User: The target is an NADP-dependent oxidoreductase domain-containing protein from Capnocytophaga, possibly just one domain of it: MKTEKTKIPQHVAMSWCWENGITIYPIPLVPNGGSMKICVNNNGEETIGKDIYYNKTHKIYDKIKELYVTIYNKNNKL

The starting binder is an antibody Fv: VH: QITLKESGPTLVKPTQTLTLTCTFSGFSSKKGVVHVSWIRQPPGKALEWLALIFSDRSIWNNPSLKSRLTVTKDTSKNQVVLTMTNMDPVDTATYYCARINPFFFLDYWGQGTLVTVSS VL: DIQMTQSPSSLSTSVGDRVTITCRASQGINDRLAWYQQKPGKAPKLLIYEASFLQSGVASRFSGSGSGTDFTFTISSLQPEDVATYFCQQVYDFHWTFGQGTKLEIK

Co-folded model of the target and the binder:
């Protein structure tokens, strides 16, 4: 798959989301645990993804950035 | 605008428990979600991260201090509370609360409150 | 723990000069690094996030670069208001650590 999410600078998508009340962040499954899920908060509405990520894999940050770009693109169709 | 302010005692005795409150307010509904971190800075020393709490009350603590730290959020108030047990003179520091963005960068800080631990 | 070592610990230079401060992590941290400015008696101010991106409202003379273990913070042309202590911070793991700081003064 081509990285459609990278055609716009990721920090632009992240900044737009933050300014529009959208944050995406890792939550631990147990306190200070190494296993995490992604939470999306959209103006107070929270959605928790099903996928589990591990602290040491760092794939969770790549996925979070990808989600910011996806949300940005869906809200900024021409 | 997002604003944050720390409140609590400025002097505690060794072995006592410190309780600090962070009161925050948002500017608009688009910025109504606040995730908060606690950080401290001993005089003339580096900053030390203490803990964070997300809007859903999920928590990450500094592993070196986790047995001493409790962070809670009052859902009826825009307040986050830090409790730190068994205070010692080495815990003398300015304590800050700050807003985090989801990648853990601290973009808005309170002015800080100096807490001195001495007999 | 991931240790963050800054160089130099202090620096004195002239208005208009280029300033370079380095930060080294004890292990790879990808781009998970921020730079903060702190003036005496004040809270830190975020300048650079994810190693190289300018925080909103920060002057363009500030920049950051690097990835992995070696990071550089630059002020392209020093201004009088830039007198401060500068800190790096890693957010790679859930034991966030800061560099010890670099005190910047004007000659």

Where does it sit?

Model: It covers a target strand carrying Thr23, Tyr25 and Pro26, the Asn32 loop, and helices presenting Met14, Trp18, Tyr61 and Lys65. Numbering runs sequentially along each chain; binder residues are marked VH or VL, and unmarked ones are the target's. Every structure and effect on binding here is a computational prediction, not a measurement.

User: What does VL Y92F do in the first round?

Model: VL Tyr92, in CDR-L3, rests against His58 and hydrogen-bonds to it. Predicted binding is about the same, so the starting design stays. Phenylalanine loses that bond but keeps the ring contact, and its backbone bonds to Tyr61, suggesting the hydroxyl is dispensable.

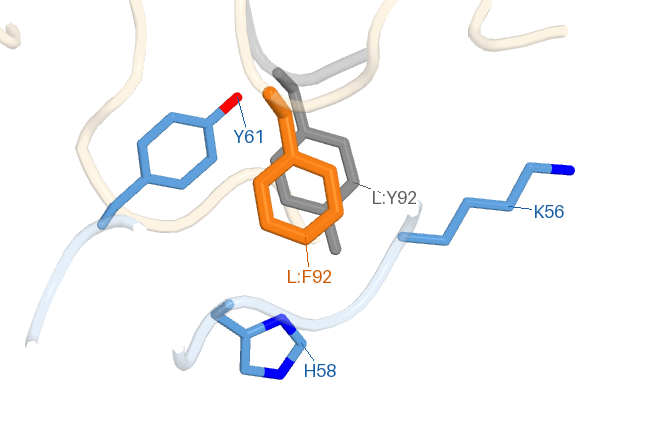
VL Y92F, with the old side chain gray, the new one orange, and target Lys56, His58 and Tyr61 blue. Throughout, dashed lines are the polar contacts of just the one model drawn; some don't hold up in repeat predictions, and the text doesn't count them.

User: And VH N61T + P102E?

Model: VH Asn61, in CDR-H2, makes a backbone hydrogen bond to Asn32, while VH Pro102, in CDR-H3, lies against Trp18 and Thr23. Predicted binding is weaker, and the pair is dropped. Threonine loses hold of Asn32, glutamate meets Met14 and Trp18, and VH His35 loses its bond to Thr23. A charge on that nonpolar patch may be costly, though neither mutation is isolated.

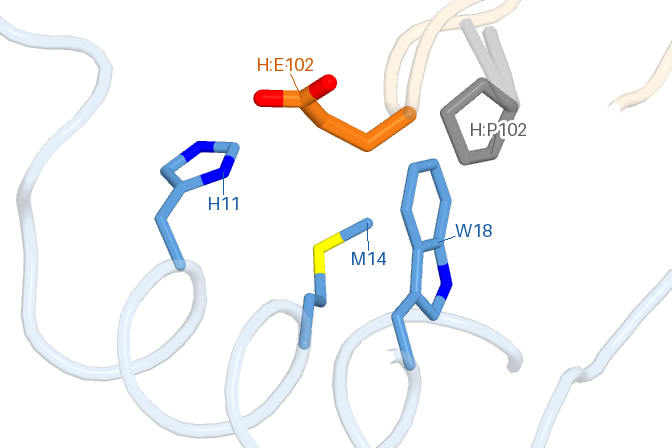
VH P102E near target His11, Met14 and Trp18, with the old binder overlaid on the new pose.

User: What about VL E50N?

Model: VL Glu50, in CDR-L2, forms a salt bridge with Lys65. The mutation weakens predicted binding, so glutamate stays. Asparagine only grazes Met14 and Lys65, and a neutral amide probably cannot replace the attraction between opposite charges.

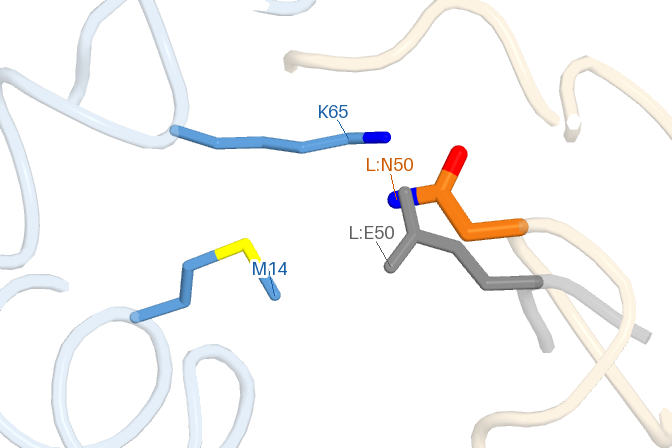
VL E50N beside target Met14 and Lys65.

User: How does VH K30H + N61T fare?

Model: VH Lys30, in CDR-H1, bonds backbone to backbone with Gly21, and VH Asn61 uses its backbone to bond to Asn32. Predicted binding hardly changes, and neither mutation is kept. Histidine brushes Trp18 and Gly21, while threonine keeps the backbone bond and adds further hydrogen bonding to Asn32. Its tolerance here points toward VH Glu102 as the earlier problem.

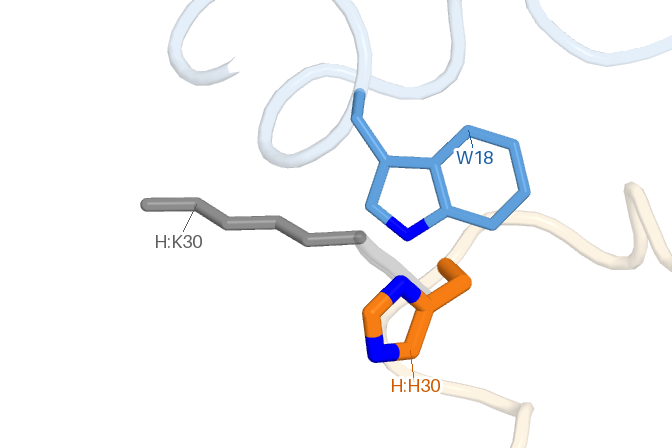
VH K30H near target Trp18, with the old binder overlaid on the new pose.

User: What happens with VH H35L + P102M?

Model: VH His35, in CDR-H1, hydrogen-bonds to Thr23 and touches Tyr25; VH Pro102 meets Trp18 and Thr23. Predicted binding comes out weaker, so both stay. Methionine lies against Met14 and Trp18, but leucine scarcely reaches Tyr25. Losing histidine's polar ring may loosen the hold on the strand, although methionine could also contribute.

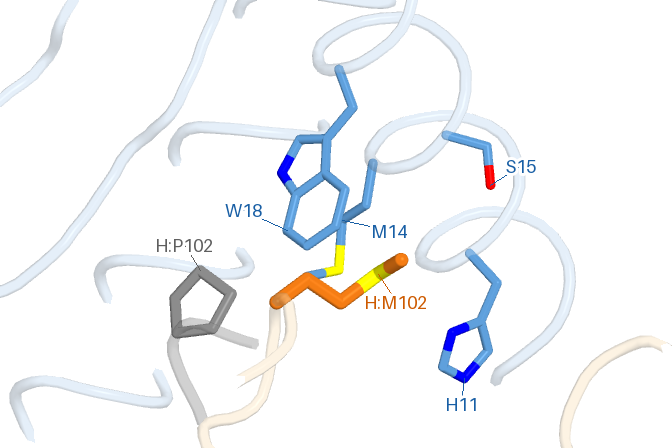
VH P102M near target His11, Met14, Ser15 and Trp18, with the old binder overlaid on the new pose.

User: And VH F54L + W60T + F103D + VL R32M?

Model: In CDR-H2, VH Phe54 touches Tyr25, and VH Trp60 covers Pro28, Asn32 and Met36. VH Phe103, in CDR-H3, sits among Met14, Ile64, Lys65 and Tyr68, and VL Arg32, in CDR-L1, leans on Tyr61. Predicted binding is far weaker, and the set is discarded. The binder cannot be placed reliably, so its contacts are unknown. Removing several aromatic rings and putting a charge into a largely nonpolar patch are plausible causes.

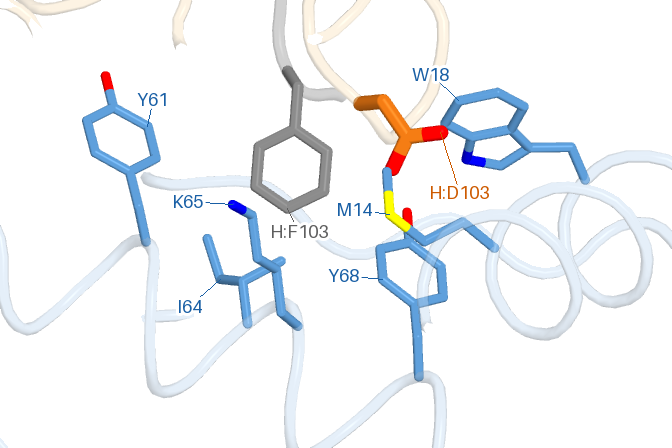
VH F103D among target Met14, Ile64, Lys65 and Tyr68, with the variant overlaid on the earlier design's pose.

User: What does VL V91K do?

Model: VL Val91, in CDR-L3, has only a glancing contact with Tyr61. Predicted binding is essentially unchanged, leaving the start as the best design so far. Lysine bonds to Tyr61 through its backbone, so the longer, charged side chain seems to add little.

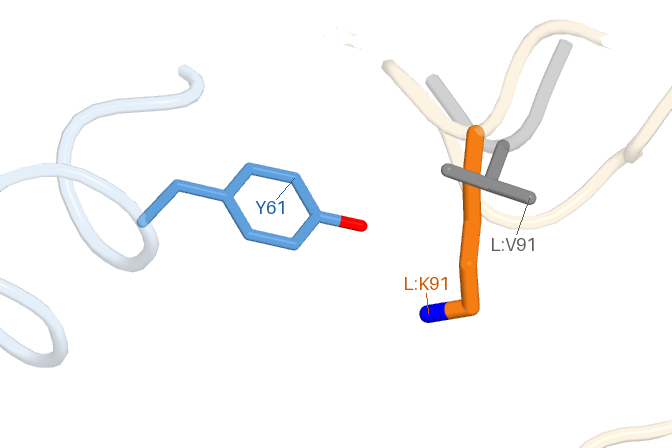
VL V91K beside target Tyr61.

User: How about VH F54I + D56R + VL Y49N + E50D?

Model: VH Phe54 touches Tyr25, and VH Asp56, also in CDR-H2, sits near the similarly charged Glu46. Framework VL Tyr49 grazes His11 and Ser15, while VL Glu50 pairs with Lys65. Predicted binding is stronger, and this becomes the best design so far.

Isoleucine keeps the Tyr25 contact and aspartate keeps the salt bridge, but neither VH Arg56 nor VL Asn49 finds a lasting partner. The binder shifts, bringing VH Arg57 onto Ile27 and VH His35 against Trp18 and Thr23, without its former hydrogen bond. Relief of repulsion near Glu46 may help, but no single mutation can take the credit.

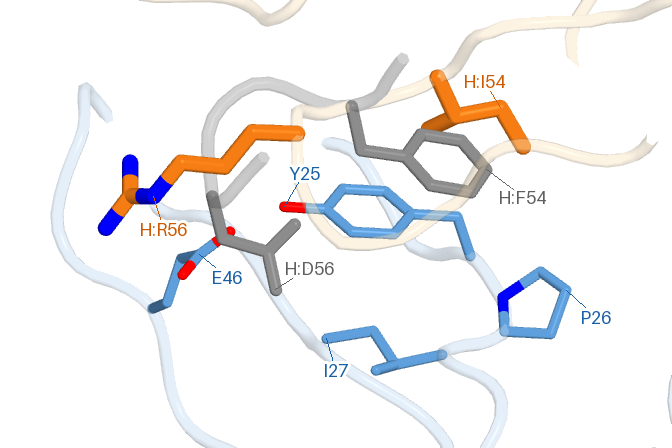
VH F54I + D56R near target Tyr25, Pro26, Ile27 and Glu46.

User: From there, what does VH I54Y + S55A + R57V + S58I do?

Model: All lie in CDR-H2. VH Ile54 touches Tyr25, which VH Ser55 grazes; VH Arg57 lies along Ile27 and forms a salt bridge with Glu46; VH Ser58 bonds to the Pro26 backbone. Predicted binding becomes far weaker, and nothing carries forward. In a shifted pose, tyrosine meets Tyr25 and Pro26 and alanine meets Tyr25, but valine and isoleucine lose contact. The added nonpolar surface apparently cannot replace the salt bridge and hydrogen bond.

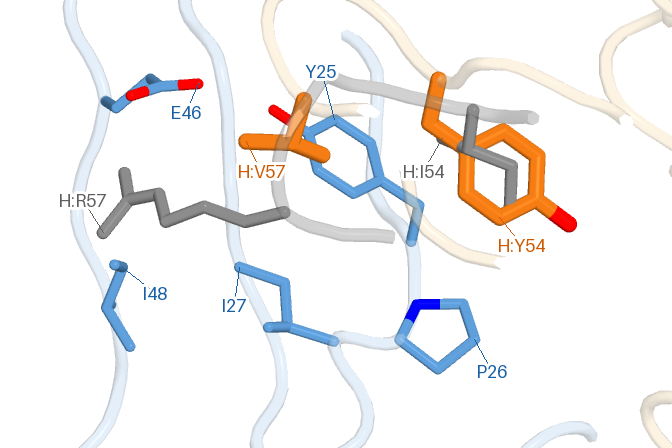
VH I54Y + R57V near target Tyr25, Pro26, Ile27 and Glu46.

User: And VL V91I + F94Y?

Model: VL Val91 now has a backbone bond to Tyr61, and VL Phe94, also in CDR-L3, nestles among Pro26, Met36 and Tyr61. The pair gives weaker predicted binding and is dropped. Isoleucine touches Tyr61 without that bond, while tyrosine moves to Asn55. Its hydroxyl may suit the nonpolar cluster poorly, though the effects cannot be separated.

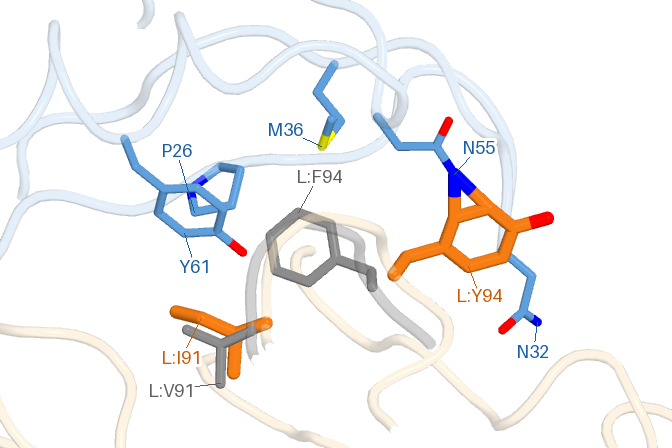
VL V91I + F94Y near target Pro26, Met36, Asn55 and Tyr61.

User: What comes of VH R57F + F103L?

Model: VH Arg57 engages Ile27 and Glu46, and VH Phe103 now touches His11, Met14 and Lys65. Predicted binding is weaker, so both remain. The pose moves, with the new phenylalanine just skimming Glu46 and leucine retaining only Met14. The lost charge pair and reduced helix contact probably share the cost.

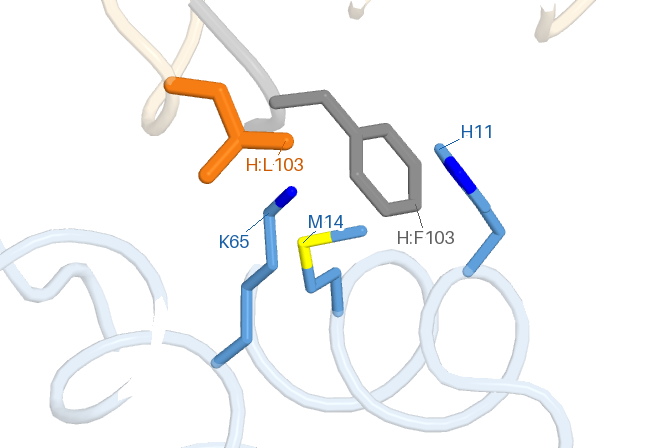
VH F103L near target His11, Met14 and Lys65.

User: What about VL D50E?

Model: VL Asp50 holds the salt bridge to Lys65. Restoring glutamate makes predicted binding stronger, and this is now the best design so far. The bridge persists, and VL Tyr92 gains a backbone bond to Tyr61. Glutamate's extra methylene may let the charges meet more comfortably, which suggests the earlier gain comes despite VL E50D.

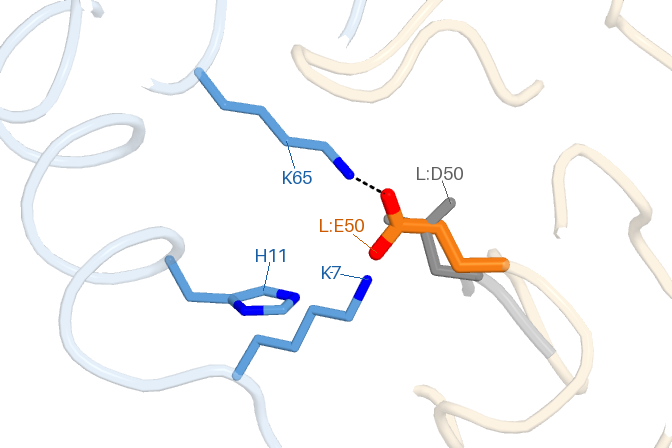
VL D50E near target Lys7, His11 and Lys65.

User: How does VH N61L + F104S + VL R32N + F94Y fare?

Model: VH Asn61 bonds to Asn32, and VH Phe104, in CDR-H3, fits against Pro26, Tyr61 and Ile64. VL Arg32 touches Tyr61 near the likewise positive Lys65, while VL Phe94 contacts Pro26, Met36 and Asn55. Predicted binding is far weaker, and the set is dropped. Leucine keeps the backbone bond and tyrosine reaches Pro26 and Tyr61, but asparagine only brushes Lys65 and serine has no stable contact. Losing the VH Phe104 ring between strand and helix is a plausible cause, though not isolated.

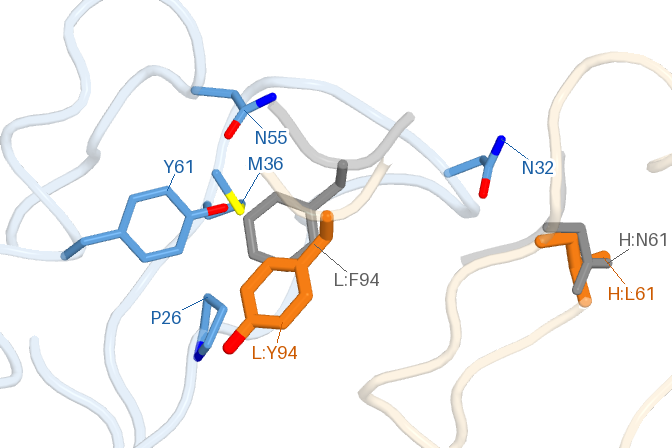
VH N61L + VL F94Y near target Pro26, Asn32, Met36, Asn55 and Tyr61.

User: And VH P102F?

Model: VH Pro102 now rests on Met14 and Trp18. Predicted binding stays level, so proline is retained. Phenylalanine keeps those contacts and extends to His11 and Ser15. There seems to be room for a ring, but touching more surface brings no evident benefit.

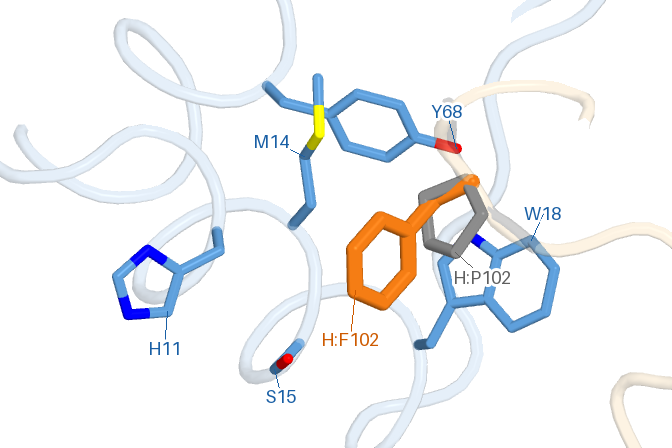
VH P102F near target His11, Met14, Ser15 and Trp18.

User: What does VH I54L + F103Y do?

Model: VH Ile54 touches Tyr25, and VH Phe103 meets His11, Met14 and Lys65. Predicted binding is stronger, and both mutations join the best design so far. Leucine reaches Pro26 as well as Tyr25, while tyrosine keeps Met14 and Lys65 but leaves His11. Leucine's different branching may fit the strand better. The contacts show no clear role for the new hydroxyl, and either mutation could be responsible.

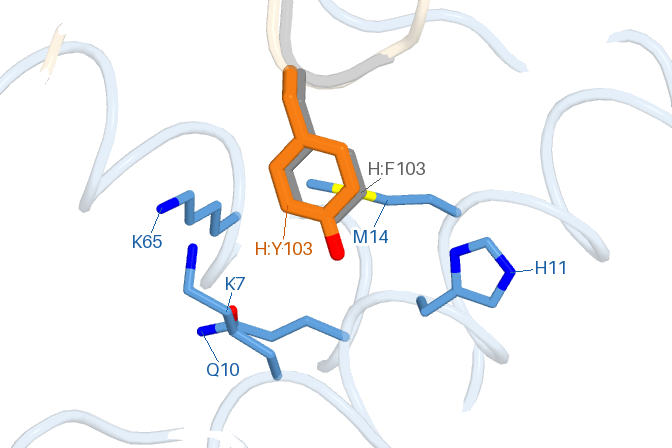
VH F103Y near target Gln10, His11, Met14 and Lys65.

User: What about VH I59D + R99M + N101W + VL F94L?

Model: VH Ile59, in CDR-H2, grazes Asn32, and VH Arg99 and VH Asn101, in CDR-H3, graze Trp18. VL Phe94 sits among Pro26, Met36 and Tyr61. This round gives far weaker predicted binding and is not kept. Aspartate finds no partner and methionine still skims Trp18. The binder shifts, with tryptophan on Pro26 and Tyr61 and leucine over at Pro28. The bulky tryptophan may intrude on a patch that the phenylalanine fills better.

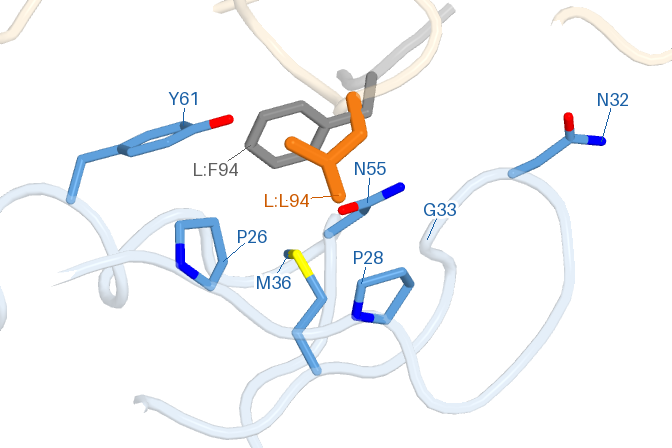
VL F94L near target Pro26, Pro28, Met36 and Tyr61.

User: And VH S29D + R57Y + I59T + VL F94I?

Model: VH Ser29, in CDR-H1, lightly touches Glu19, as VH Ile59 does Asn32. VH Arg57 holds Ile27 and Glu46, and VL Phe94 contacts Pro26, Met36 and Tyr61. Predicted binding is far weaker, so none is adopted. Aspartate makes no lasting contact, tyrosine and threonine make only faint ones, and isoleucine turns to Asn55. Giving up both the salt bridge and the aromatic packing probably explains much of the loss.

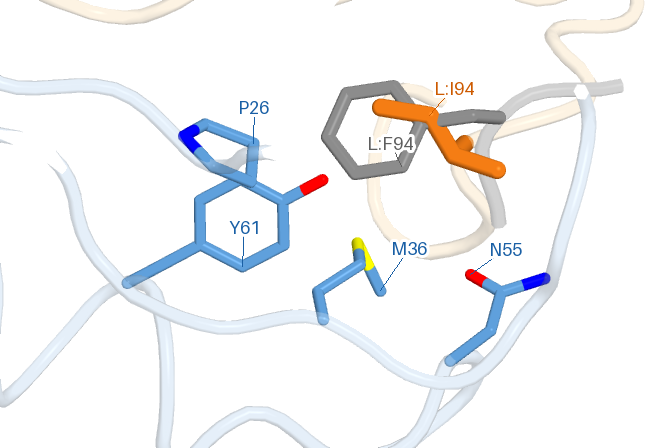
VL F94I near target Pro26, Met36, Asn55 and Tyr61.

User: What happens with VH R57M + W60V?

Model: VH Arg57 pairs with Glu46 and lies along Ile27. VH Trp60 spans Pro26, Pro28, Asn32 and Met36 and bonds to the Gly33 backbone. Predicted binding ends up far weaker, and both mutations are dropped. The pose changes, methionine loses contact, and valine reaches only Pro28. The likely reason is that methionine lacks arginine's charge, while valine lacks tryptophan's broad face and hydrogen-bond donor.

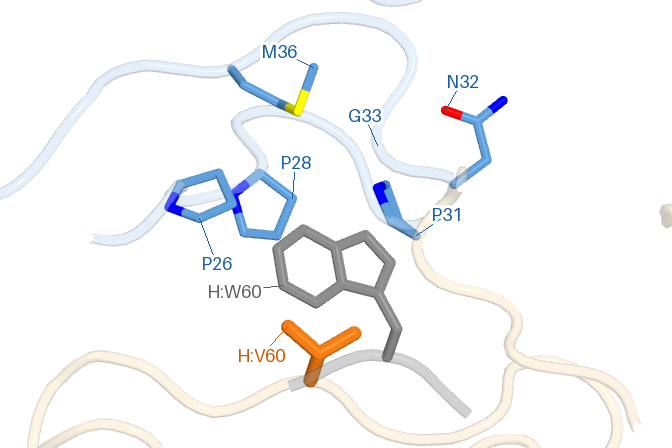
VH W60V near target Pro26, Pro28, Asn32, Gly33 and Met36.

User: Which design is best overall?

Model: It carries VH F54L + D56R + F103Y + VL Y49N, and its predicted binding is far stronger than the start's, with a confidently modelled interface. Its sequence is: VH: QITLKESGPTLVKPTQTLTLTCTFSGFSSKKGVVHVSWIRQPPGKALEWLALILSRRSIWNNPSLKSRLTVTKDTSKNQVVLTMTNMDPVDTATYYCARINPYFFLDYWGQGTLVTVSS VL: DIQMTQSPSSLSTSVGDRVTITCRASQGINDRLAWYQQKPGKAPKLLINEASFLQSGVASRFSGSGSGTDFTFTISSLQPEDVATYFCQQVYDFHWTFGQGTKLEIK

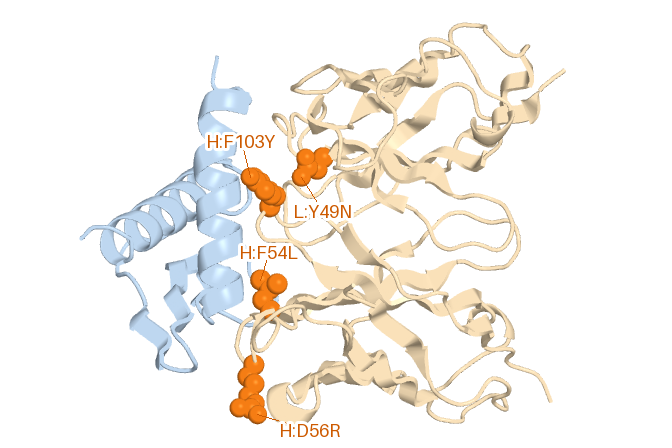
The whole final complex, with the target pale blue, the binder pale orange, and side chains that differ from the start as orange spheres.

User: What does this target want from a binder?

Model: The predictions favor an aromatic core flanked by complementary charges. VH Trp60, VH Phe104 and VL Phe94 cover the surface around Pro26, Met36 and Tyr61. Leucine at VH 54, against Tyr25 and Pro26, is favored together with tyrosine at VH 103, against Met14 and Lys65. VH His35 rests on Trp18 and Thr23, and VH Ser58 bonds to the strand's backbone.

The clearest single preference is at VL 50, where glutamate facing Lys65 does better than aspartate or asparagine. Near Glu46, the favored designs keep arginine at VH 57 and have no acid at VH 56.

The predictions disfavor shrinking the core aromatics, replacing VL Phe94 even with tyrosine, removing the charge at VH 57, and placing acids at VH 102 or 103, although those lessons come from combined mutations. Lysine at VL 91 and phenylalanine at VL 92 or VH 102 are tolerated, with no predicted gain in binding.